The target was a DUF3284 domain-containing protein from Dellaglioa, or possibly one domain of it. Its binding site spanned a set of strands and the neighbouring helices, one of them rich in phenylalanine and methionine.

Target sequence: MEMEIKLKMPATYLFDQIMESVLYDIHTQTGRKLKRNQLEDFEFTKNFSKTQTAALKVTKIVENESYHFQTENNRNKFEVGYEITVVDADHCLLSYKESMTSKGKMQQMNDVFMSMMMSFFKKRNLKKMMKQIEGKYATS

The binder was an 89-residue minibinder with an N-terminal loop and four helices.

Starting sequence: NIIDMNNPKQRLSRFIYLLFLLADFAEATSLERKREIAEKFKPFFTIEEFKELREKVKKRLFSPYSEEEAKKRLERADKYYKLMKEVLQ

Predicted complex (target, then binder):
């Protein structure tokens, strides 16, 4: 799945918001307060519930430009890349790329409904998340 | 230390959780299991968004397939639409 979105915020603002979330998650999940230069190759477990966890490994950090990671549980692995480019002083372009590998049979992925549902809801929710950050910038 | 789905500072983790839930929903083989998963991801969208998805699916099915095949695929999709409508209400 791939998506591009132009956002009414500087590239540095979006990157700082992403880093804040990443560092917050690492601290809450592991107790460690990392700096940005300690993120690349760092791996930890995310706990979504008592029964649903996943490993996450930070695979690329480029200040104000790139945040990539891979995350997996016993059924699925995702490789995700956030790429940010400057448009002007108050705008940036986010390029989001994601690939999924299923560890079992993905027979339901041949279903038109399932394929469309996964793409539609992922894109809609990514856009919602970015619009929330955009709104935060507008009121800062 | 469980991710707080309502904390804005954990919105990236919340989105990652959605990725896994959607994959699990696609891979589940029974409507009962799909319903259990749907209860977990329903906060990520509204009934209006799901109605929009259903209309897009209908357009896709009636364009490239025979009428008989399109009706068969729509019938399967309508099972999921009915399930999600119940979950979202």
């Amino acid at each position: 799945m791939e998506m591009e979105i132009k956002l009414k915020m500087p590239a540095t603002y979006l990157f700082d918001q992403i880093m804040e979330s990443v560092l917050y998650d690492i601290h809450t999940q592991t107790g460690r307060k990392l700096k940005r230069n300690q993120l690349e190759d760092f791996e930890f477990t995310k706990n979504f519930s008592k029964t649903q966890t996943a490993a996450l490994k930070v695979t690329k950090i480029v200040e104000n430009e790139s945040y990539h990671f891979q995350t997996e549980n016993n059924r699925n692995k995702f490789e995700v890349g956030y790429e940010i480019t400057v448009v002007d002083a108050d705008h940036c372009l986010l390029s989001y790329k994601e690939s999924m590998t299923s560890k079992g049979k993905m027979q339901q992925m041949n279903d038109v409904f399932m394929s469309m549902m996964m793409s539609f809801f992922k894109k809609r929710n990514l856009k919602k998340m970015m619009k929330q950050i955009e709104g935060k910038y507008a009121t800062s | 230390n469980i991710i707080d789905m309502n904390n804005p500072k954990q919105r990236l983790s919340r989105f990652i959780y959605l990725l896994f839930l959607l994959a699990d929903f696609a891979e589940a083989t029974s409507l009962e299991r799909k319903r259990e998963i749907a209860e977990k991801f329903k906060p990520f969208f509204t009934i209006e968004e799901f109605k929009e998805l259903r209309e897009k699916v209908k357009k896709r099915l009636f364009s490239p397939y025979s009428e008989e095949e399109a009706k068969k695929r729509l019938e399967r999709a309508d099972k999921y639409y009915k399930l999600m409508k119940e979950v979202l209400q």

All structures and binding effects described here, however plausible, were computed and not measured. Each variant was built on and compared with the reference, meaning the best design up to that point, which was initially the starting sequence. All substitutions were in the binder.

## Variant 1: Phe50Val

Introducing Phe50Val into the binder raised its predicted affinity for the target. In helix 3, Phe50 had rested against target Phe113 and Phe121, whereas valine only grazed Phe121. Binder Tyr81 meanwhile gained contact with target Phe113. The smaller side chain may have let the surrounding helices settle more comfortably against this aromatic patch. This variant became the reference.

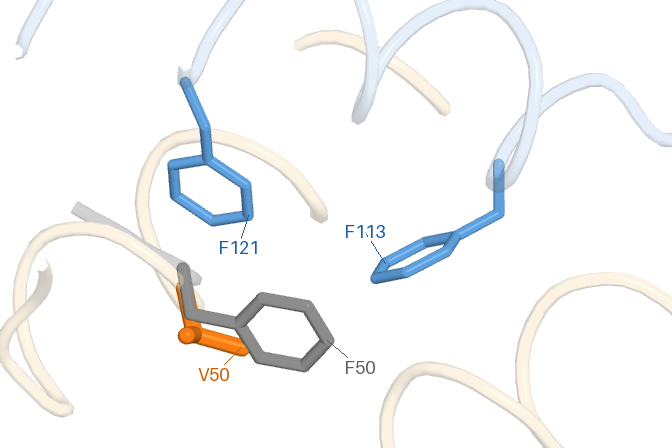
Phe50Val beside target Phe113 and Phe121, with the old side chain in gray, the new one in orange and target residues in blue. The close-ups each come from a single predicted structure, whose polar contacts are dashed; the text goes by what most predictions agree on, which may be fewer bonds.

## Variant 2: Gln10Val

When Gln10Val was introduced, modelled binding held steady. In the N-terminal loop, Gln10 had lain against target Tyr24 and hydrogen-bonded to target Asp25 and Thr28. Valine kept only the tyrosine contact, suggesting that these hydrogen bonds brought little net benefit. The substitution was not retained.

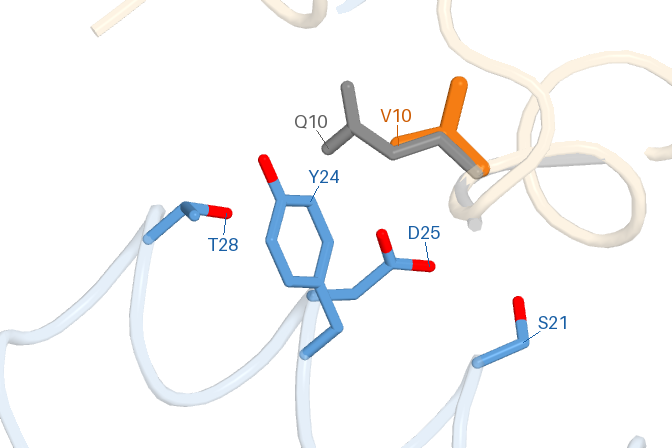
Gln10Val with target Ser21, Tyr24, Asp25 and Thr28.

## Variant 3: Ile2Asn

As a variant of the reference, Ile2Asn was predicted to be an equally effective binder. Ile2 had touched the target loop at Ser49 and Lys50. Asparagine met target Phe48 and Ser49 and hydrogen-bonded to the backbone of target Lys50, while binder Met5 lost its contact with target Phe48. The exchange offered no clear advantage, and Ile2 stayed.

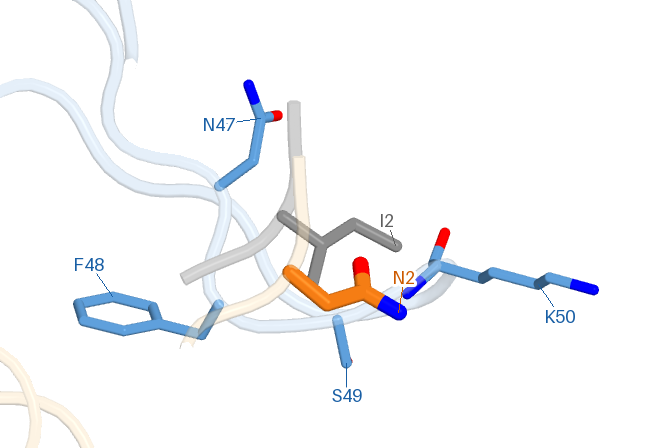
Ile2Asn beside target Asn47, Phe48, Ser49 and Lys50.

## Variant 4: Lys9Arg

Introducing Lys9Arg left the computed affinity about the same. Arginine preserved this loop position's backbone hydrogen bond to target Ser21 and its packing against target Tyr24, and added a salt bridge to target Glu20. Competition from water may have limited the value of that ion pair. The reference was unchanged.

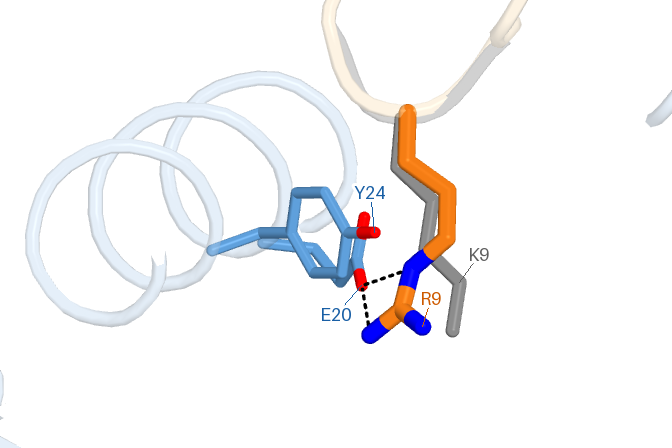
Lys9Arg with target Glu20 and Tyr24.

## Variant 5: Ile2Leu

With Ile2Leu in place, predicted binding remained level. Leucine still touched target Ser49 but traded target Lys50 for Asn47. The two similarly hydrophobic isomers appeared interchangeable here, and isoleucine was kept.

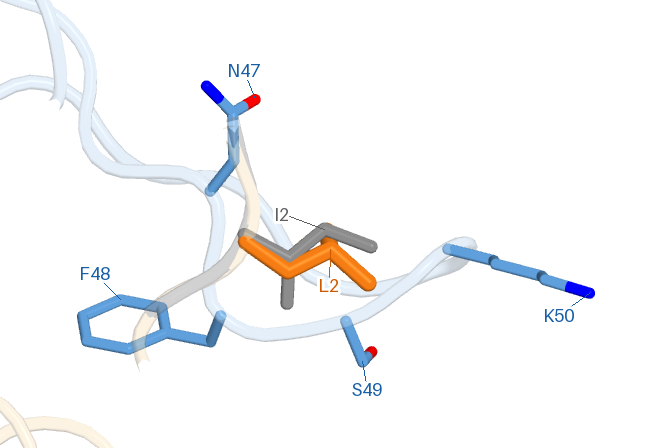
Ile2Leu alongside target residues Asn47 to Lys50.

## Variant 6: Pro64Ile

Relative to the reference, Pro64Ile was a stronger predicted binder. Pro64, at the end of helix 3, had made no consistent target contact, and isoleucine only brushed target Val112. Elsewhere, binder Tyr17 and Lys40 gained hydrogen bonds to target Gln52 and binder Ile16 reached target Lys46, while binder Tyr81 drew back from target Phe113.

The direct contact hardly explained the gain. Removing proline's backbone constraint may have allowed a better overall fit. Pro64Ile was carried forward with Phe50Val.

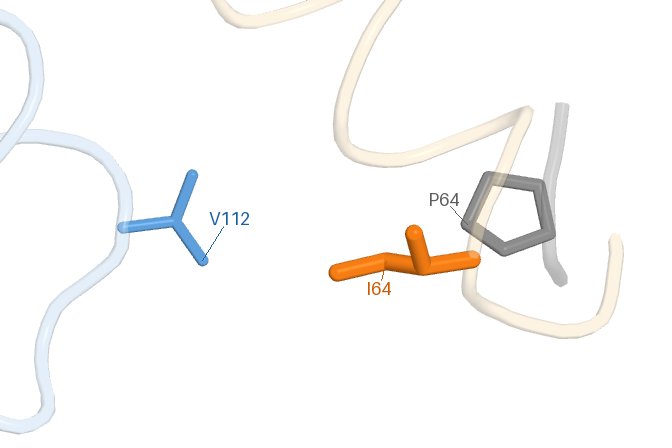
Pro64Ile near target Val112, with the old binder superimposed on the new pose.

## Variant 7: Phe45Met/Tyr81Ile

Introducing Phe45Met/Tyr81Ile increased the modelled affinity. In the loop before helix 3, methionine maintained the contact that Phe45 had made with target Phe121. In helix 4, isoleucine packed against target Phe113, which Tyr81 had only skimmed. Binder Leu22, Ala26 and Glu49 also gained contacts with target Met117, Met118 and Phe120, respectively.

Less bulky, nonaromatic side chains may have fitted the target's rings better, although neither substitution was tested alone. Both joined the reference.

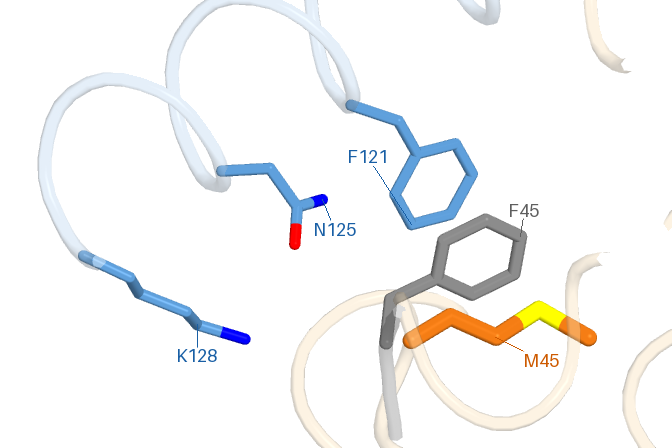
Phe45Met with target Phe121, Asn125 and Lys128.

## Variant 8: Ala26Thr/Lys34Arg

When Ala26Thr/Lys34Arg was introduced, computed binding stayed much as it was. In helix 1, threonine kept alanine's contacts with target Met114 and Met118 and also reached Met109. In helix 2, arginine made only glancing contact with target Met114, against which Lys34 had packed. The effects could have been small or mutually offsetting, and neither substitution was kept.

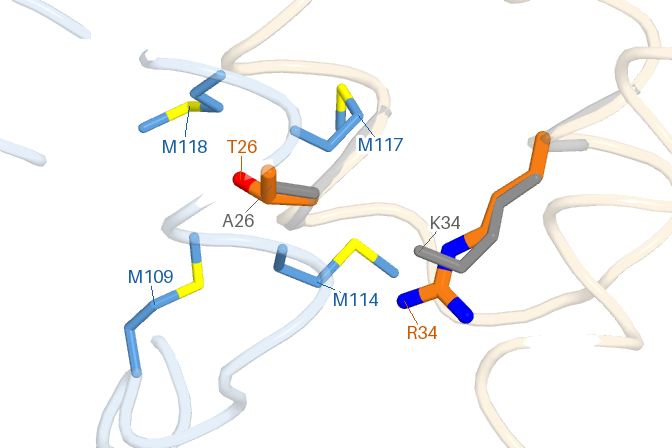
Ala26Thr/Lys34Arg among target Met109, Met114, Met117 and Met118.

## Variant 9: Ala26Asp

The Ala26Asp variant was expected to bind about as well as the reference. Aspartate remained against target Met114 and Met118 and additionally touched target Gln108. Tolerance of a charge beside these methionines suggested that the position was partly open to solvent. Alanine was retained.

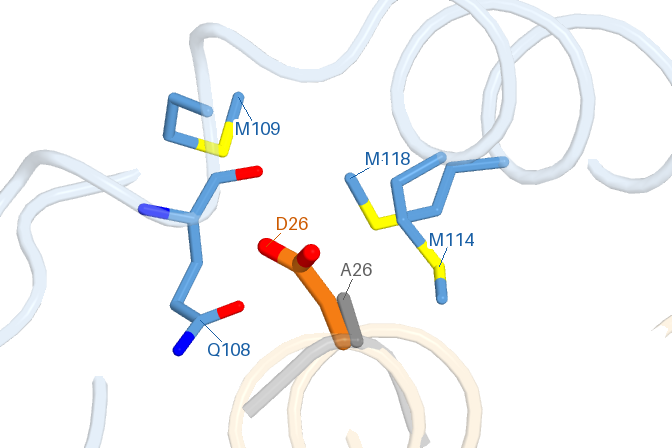
Ala26Asp with target Gln108, Met109, Met114 and Met118.

## Variant 10: Lys9Tyr/Leu19Val

Introducing Lys9Tyr/Leu19Val maintained the predicted affinity. Tyrosine preserved lysine's interactions with target Ser21 and Tyr24 and added packing against target Glu20. In helix 1, valine still met target Phe78 and Lys122 but, being shorter than leucine, no longer reached target Glu98. The binder's N terminus also lost backbone hydrogen bonds to target Gln29 and Asn47. The individual effects could not be separated, and the pair was set aside.

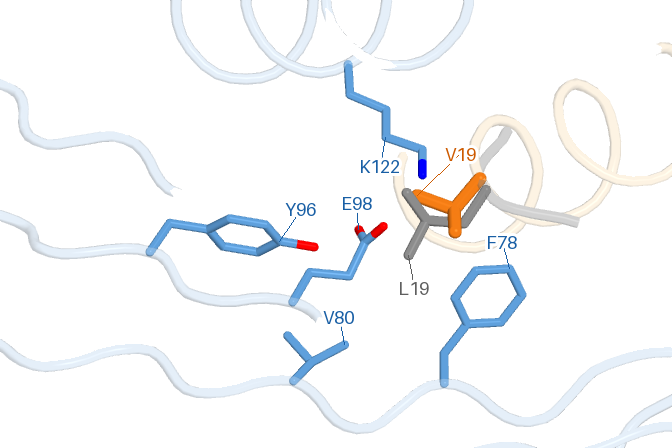
Leu19Val with target Phe78, Val80, Tyr96, Glu98 and Lys122.

## Variant 11: Val57Trp

With Val57Trp, modelled binding was essentially unchanged. Val57 in helix 3 had contacted target Phe113 and Met116, and the larger indole extended to target Val112 as well. However, binder Leu22, Glu49 and Arg60 lost contacts along the same target helix, so the added bulk may simply have redistributed the packing. Valine stayed.

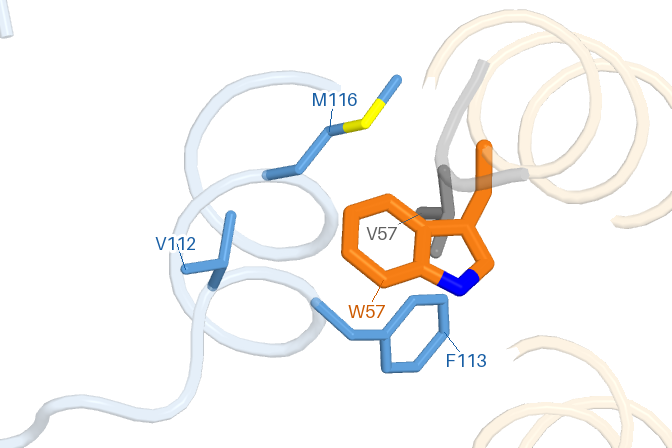
Val57Trp against target Val112, Phe113 and Met116.

## Variant 12: Ile2Tyr

As a variant of the reference, Ile2Tyr was a comparable binder in the predictions. Tyrosine covered target Asn47 and Phe48 in addition to Ser49 and Lys50. In the same binder loop, Met5 lost contact with target Phe48 and Gln10 lost its hydrogen bond to target Asp25, possibly offsetting the wider coverage. The substitution was not adopted.

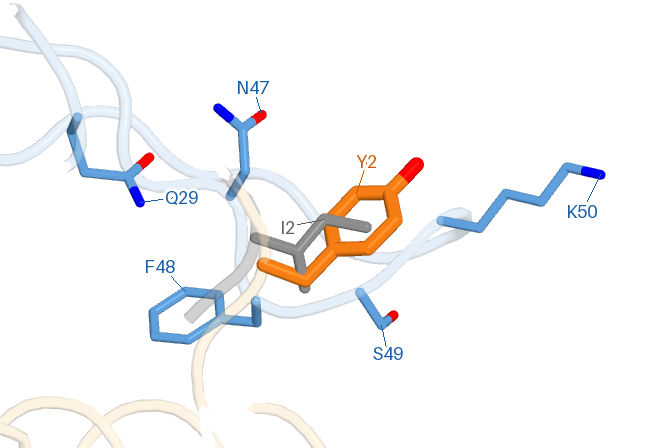
Ile2Tyr with target Gln29 and Asn47 to Lys50.

## Variant 13: Arg60Ala

Introducing Arg60Ala preserved the computed affinity. Alanine at this helix 3 position still touched target Met116, as arginine had. The useful contact probably lay close to the backbone, with little contribution from the charged tip. The reference kept arginine.

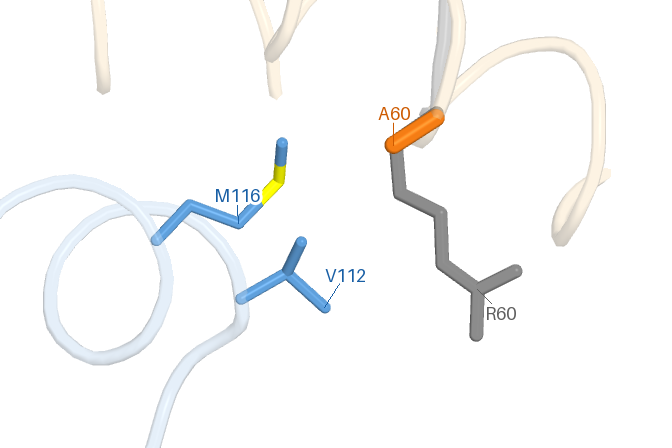
Arg60Ala near target Val112 and Met116.

## Variant 14: Tyr80Thr

When Tyr80Thr was introduced, predicted binding held at about the same level. Tyr80 in helix 4 had spanned target Phe113 and Met114, whereas threonine reached only Phe113. Binder Leu53 also lost contact with that phenylalanine, while binder Ile16 gained one with target Lys46. The tyrosine ring appeared dispensable, but its replacement was not carried forward.

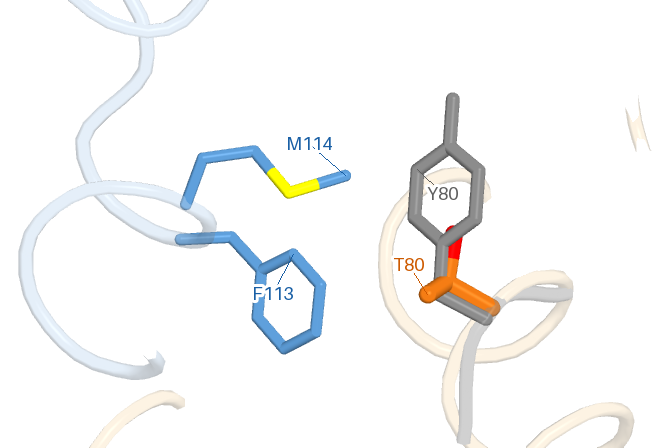
Tyr80Thr beside target Phe113 and Met114.

## Variant 15: Ile3His/Glu52Tyr

The Ile3His/Glu52Tyr variant roughly matched the reference in modelled affinity. Ile3 had packed against target Gln29 and Phe48 and formed a backbone hydrogen bond with target Asn47. Histidine merely grazed target Phe48, and binder Asn1 and Ile2 lost their contacts too. In helix 3, tyrosine kept the contact of Glu52 with target Phe120 but gave up its salt bridge to target Arg124.

Binder Lys9 and Ile16 gained packing against target Glu20 and Lys46, respectively, but the contacts did not readily explain why the losses cost so little. Neither substitution was retained.

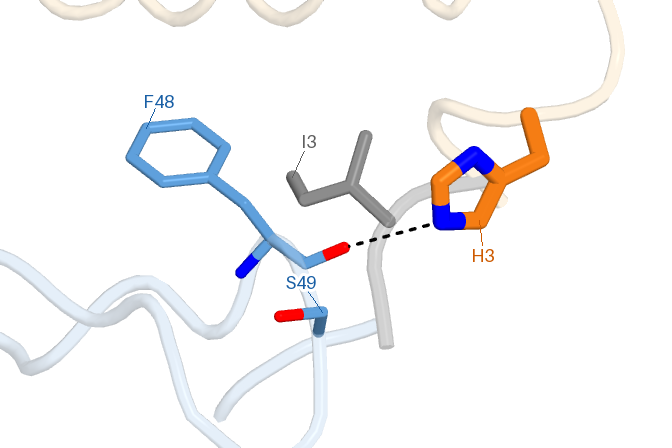
Ile3His near target Phe48 and Ser49, with the old binder superimposed on the new pose.

## Variant 16: Gln10Thr

Introducing Gln10Thr had little effect on expected affinity. Threonine stayed against target Tyr24 but, despite its hydroxyl, did not reproduce glutamine's hydrogen bonds to target Asp25 and Thr28. As with valine at this position, those bonds seemed expendable. Glutamine remained in the reference.

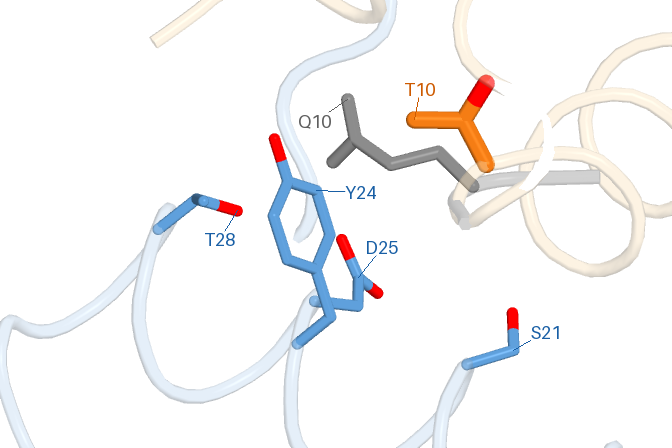
Gln10Thr with target Ser21, Tyr24, Asp25 and Thr28.

## Variant 17: Asn1Gln/Ile2Thr

With Asn1Gln/Ile2Thr, computed binding was steady. The binder's first residue kept its hydrogen bond to target Gln29, as was reasonable for a backbone interaction. Threonine retained isoleucine's contact with target Ser49 but not with Lys50. The result was consistent with a permissive N terminus, and the pair was not adopted.

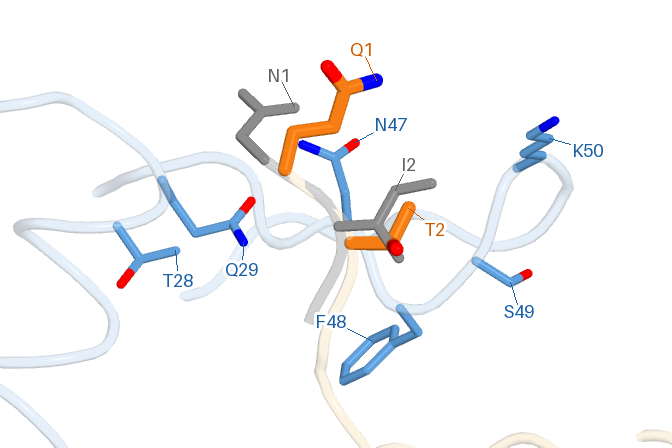
Asn1Gln/Ile2Thr with target Thr28, Gln29 and Asn47 to Lys50.

## Variant 18: Leu12Phe

As a variant of the reference, Leu12Phe was predicted to bind about equally well. Near the start of helix 1, Leu12 had sat against target Ile18, Ser21 and Met129. Phenylalanine kept these partners and also reached target Tyr82, Met130 and Ile133. This largely hydrophobic pocket apparently had room for a ring without favoring one, and leucine was retained.

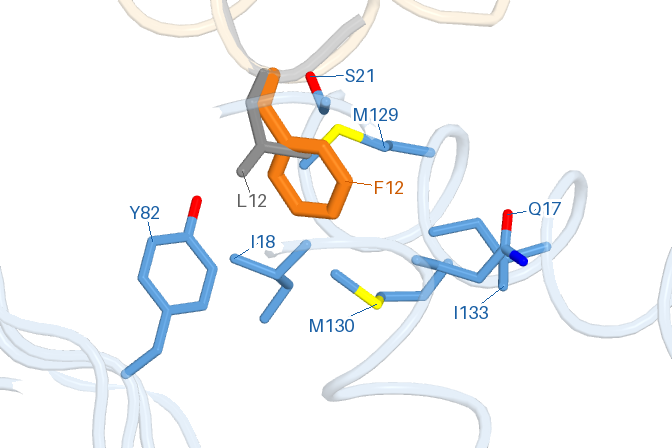
Leu12Phe among target Ile18, Ser21, Tyr82, Met129, Met130 and Ile133.

## Final design and target preferences

The best design overall was variant 7, which carried Phe45Met/Phe50Val/Pro64Ile/Tyr81Ile. It ranked far above the starting design in predicted binding, and its interface was modelled with confidence.

Final sequence: NIIDMNNPKQRLSRFIYLLFLLADFAEATSLERKREIAEKFKPFMTIEEVKELREKVKKRLFSIYSEEEAKKRLERADKYIKLMKEVLQ

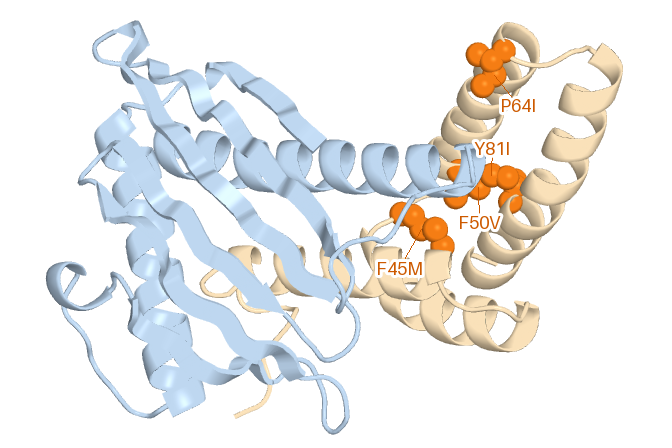
The final complex, with the target in pale blue, the binder in pale orange and side chains that differ from the start as orange spheres.

The predictions favored a broad hydrophobic interface built around binder helix 1. There, Leu12 and Phe15 met target Met129, Ile16 and Phe20 met target Phe48 and the adjoining strands, and Leu19 lay between target Phe78 and Lys122. Binder Leu22 and Phe25 faced the target's methionine-rich helix. Polar links ran from binder Ser13 to target Asp25 and Lys46, from binder Tyr17 to target Gln52, and from binder Asp24 to target Arg75. Most of these positions were never varied, so their importance was inferred from the modelled contacts.

The clearest predicted preferences lay opposite the target stretch from Val112 to Phe121, where binder Leu53, Val57 and Leu61 supplied nonpolar packing. Around them, the models favored nonaromatic hydrophobic residues: valine at binder position 50, isoleucine in place of proline at 64, and methionine at 45 together with isoleucine at 81. Binder positions 2, 9, 10 and 26 accepted varied chemistry.

No variant was predicted to be clearly worse than its reference, so the evidence on what to avoid was limited. The predictions argued against phenylalanine at binder position 50, proline at 64 and the aromatic pairing at 45 and 81. They gave no reward for extra bulk at 12 or 57 or for an added salt bridge at 9, favoring instead moderately sized nonpolar side chains around the target's phenylalanines.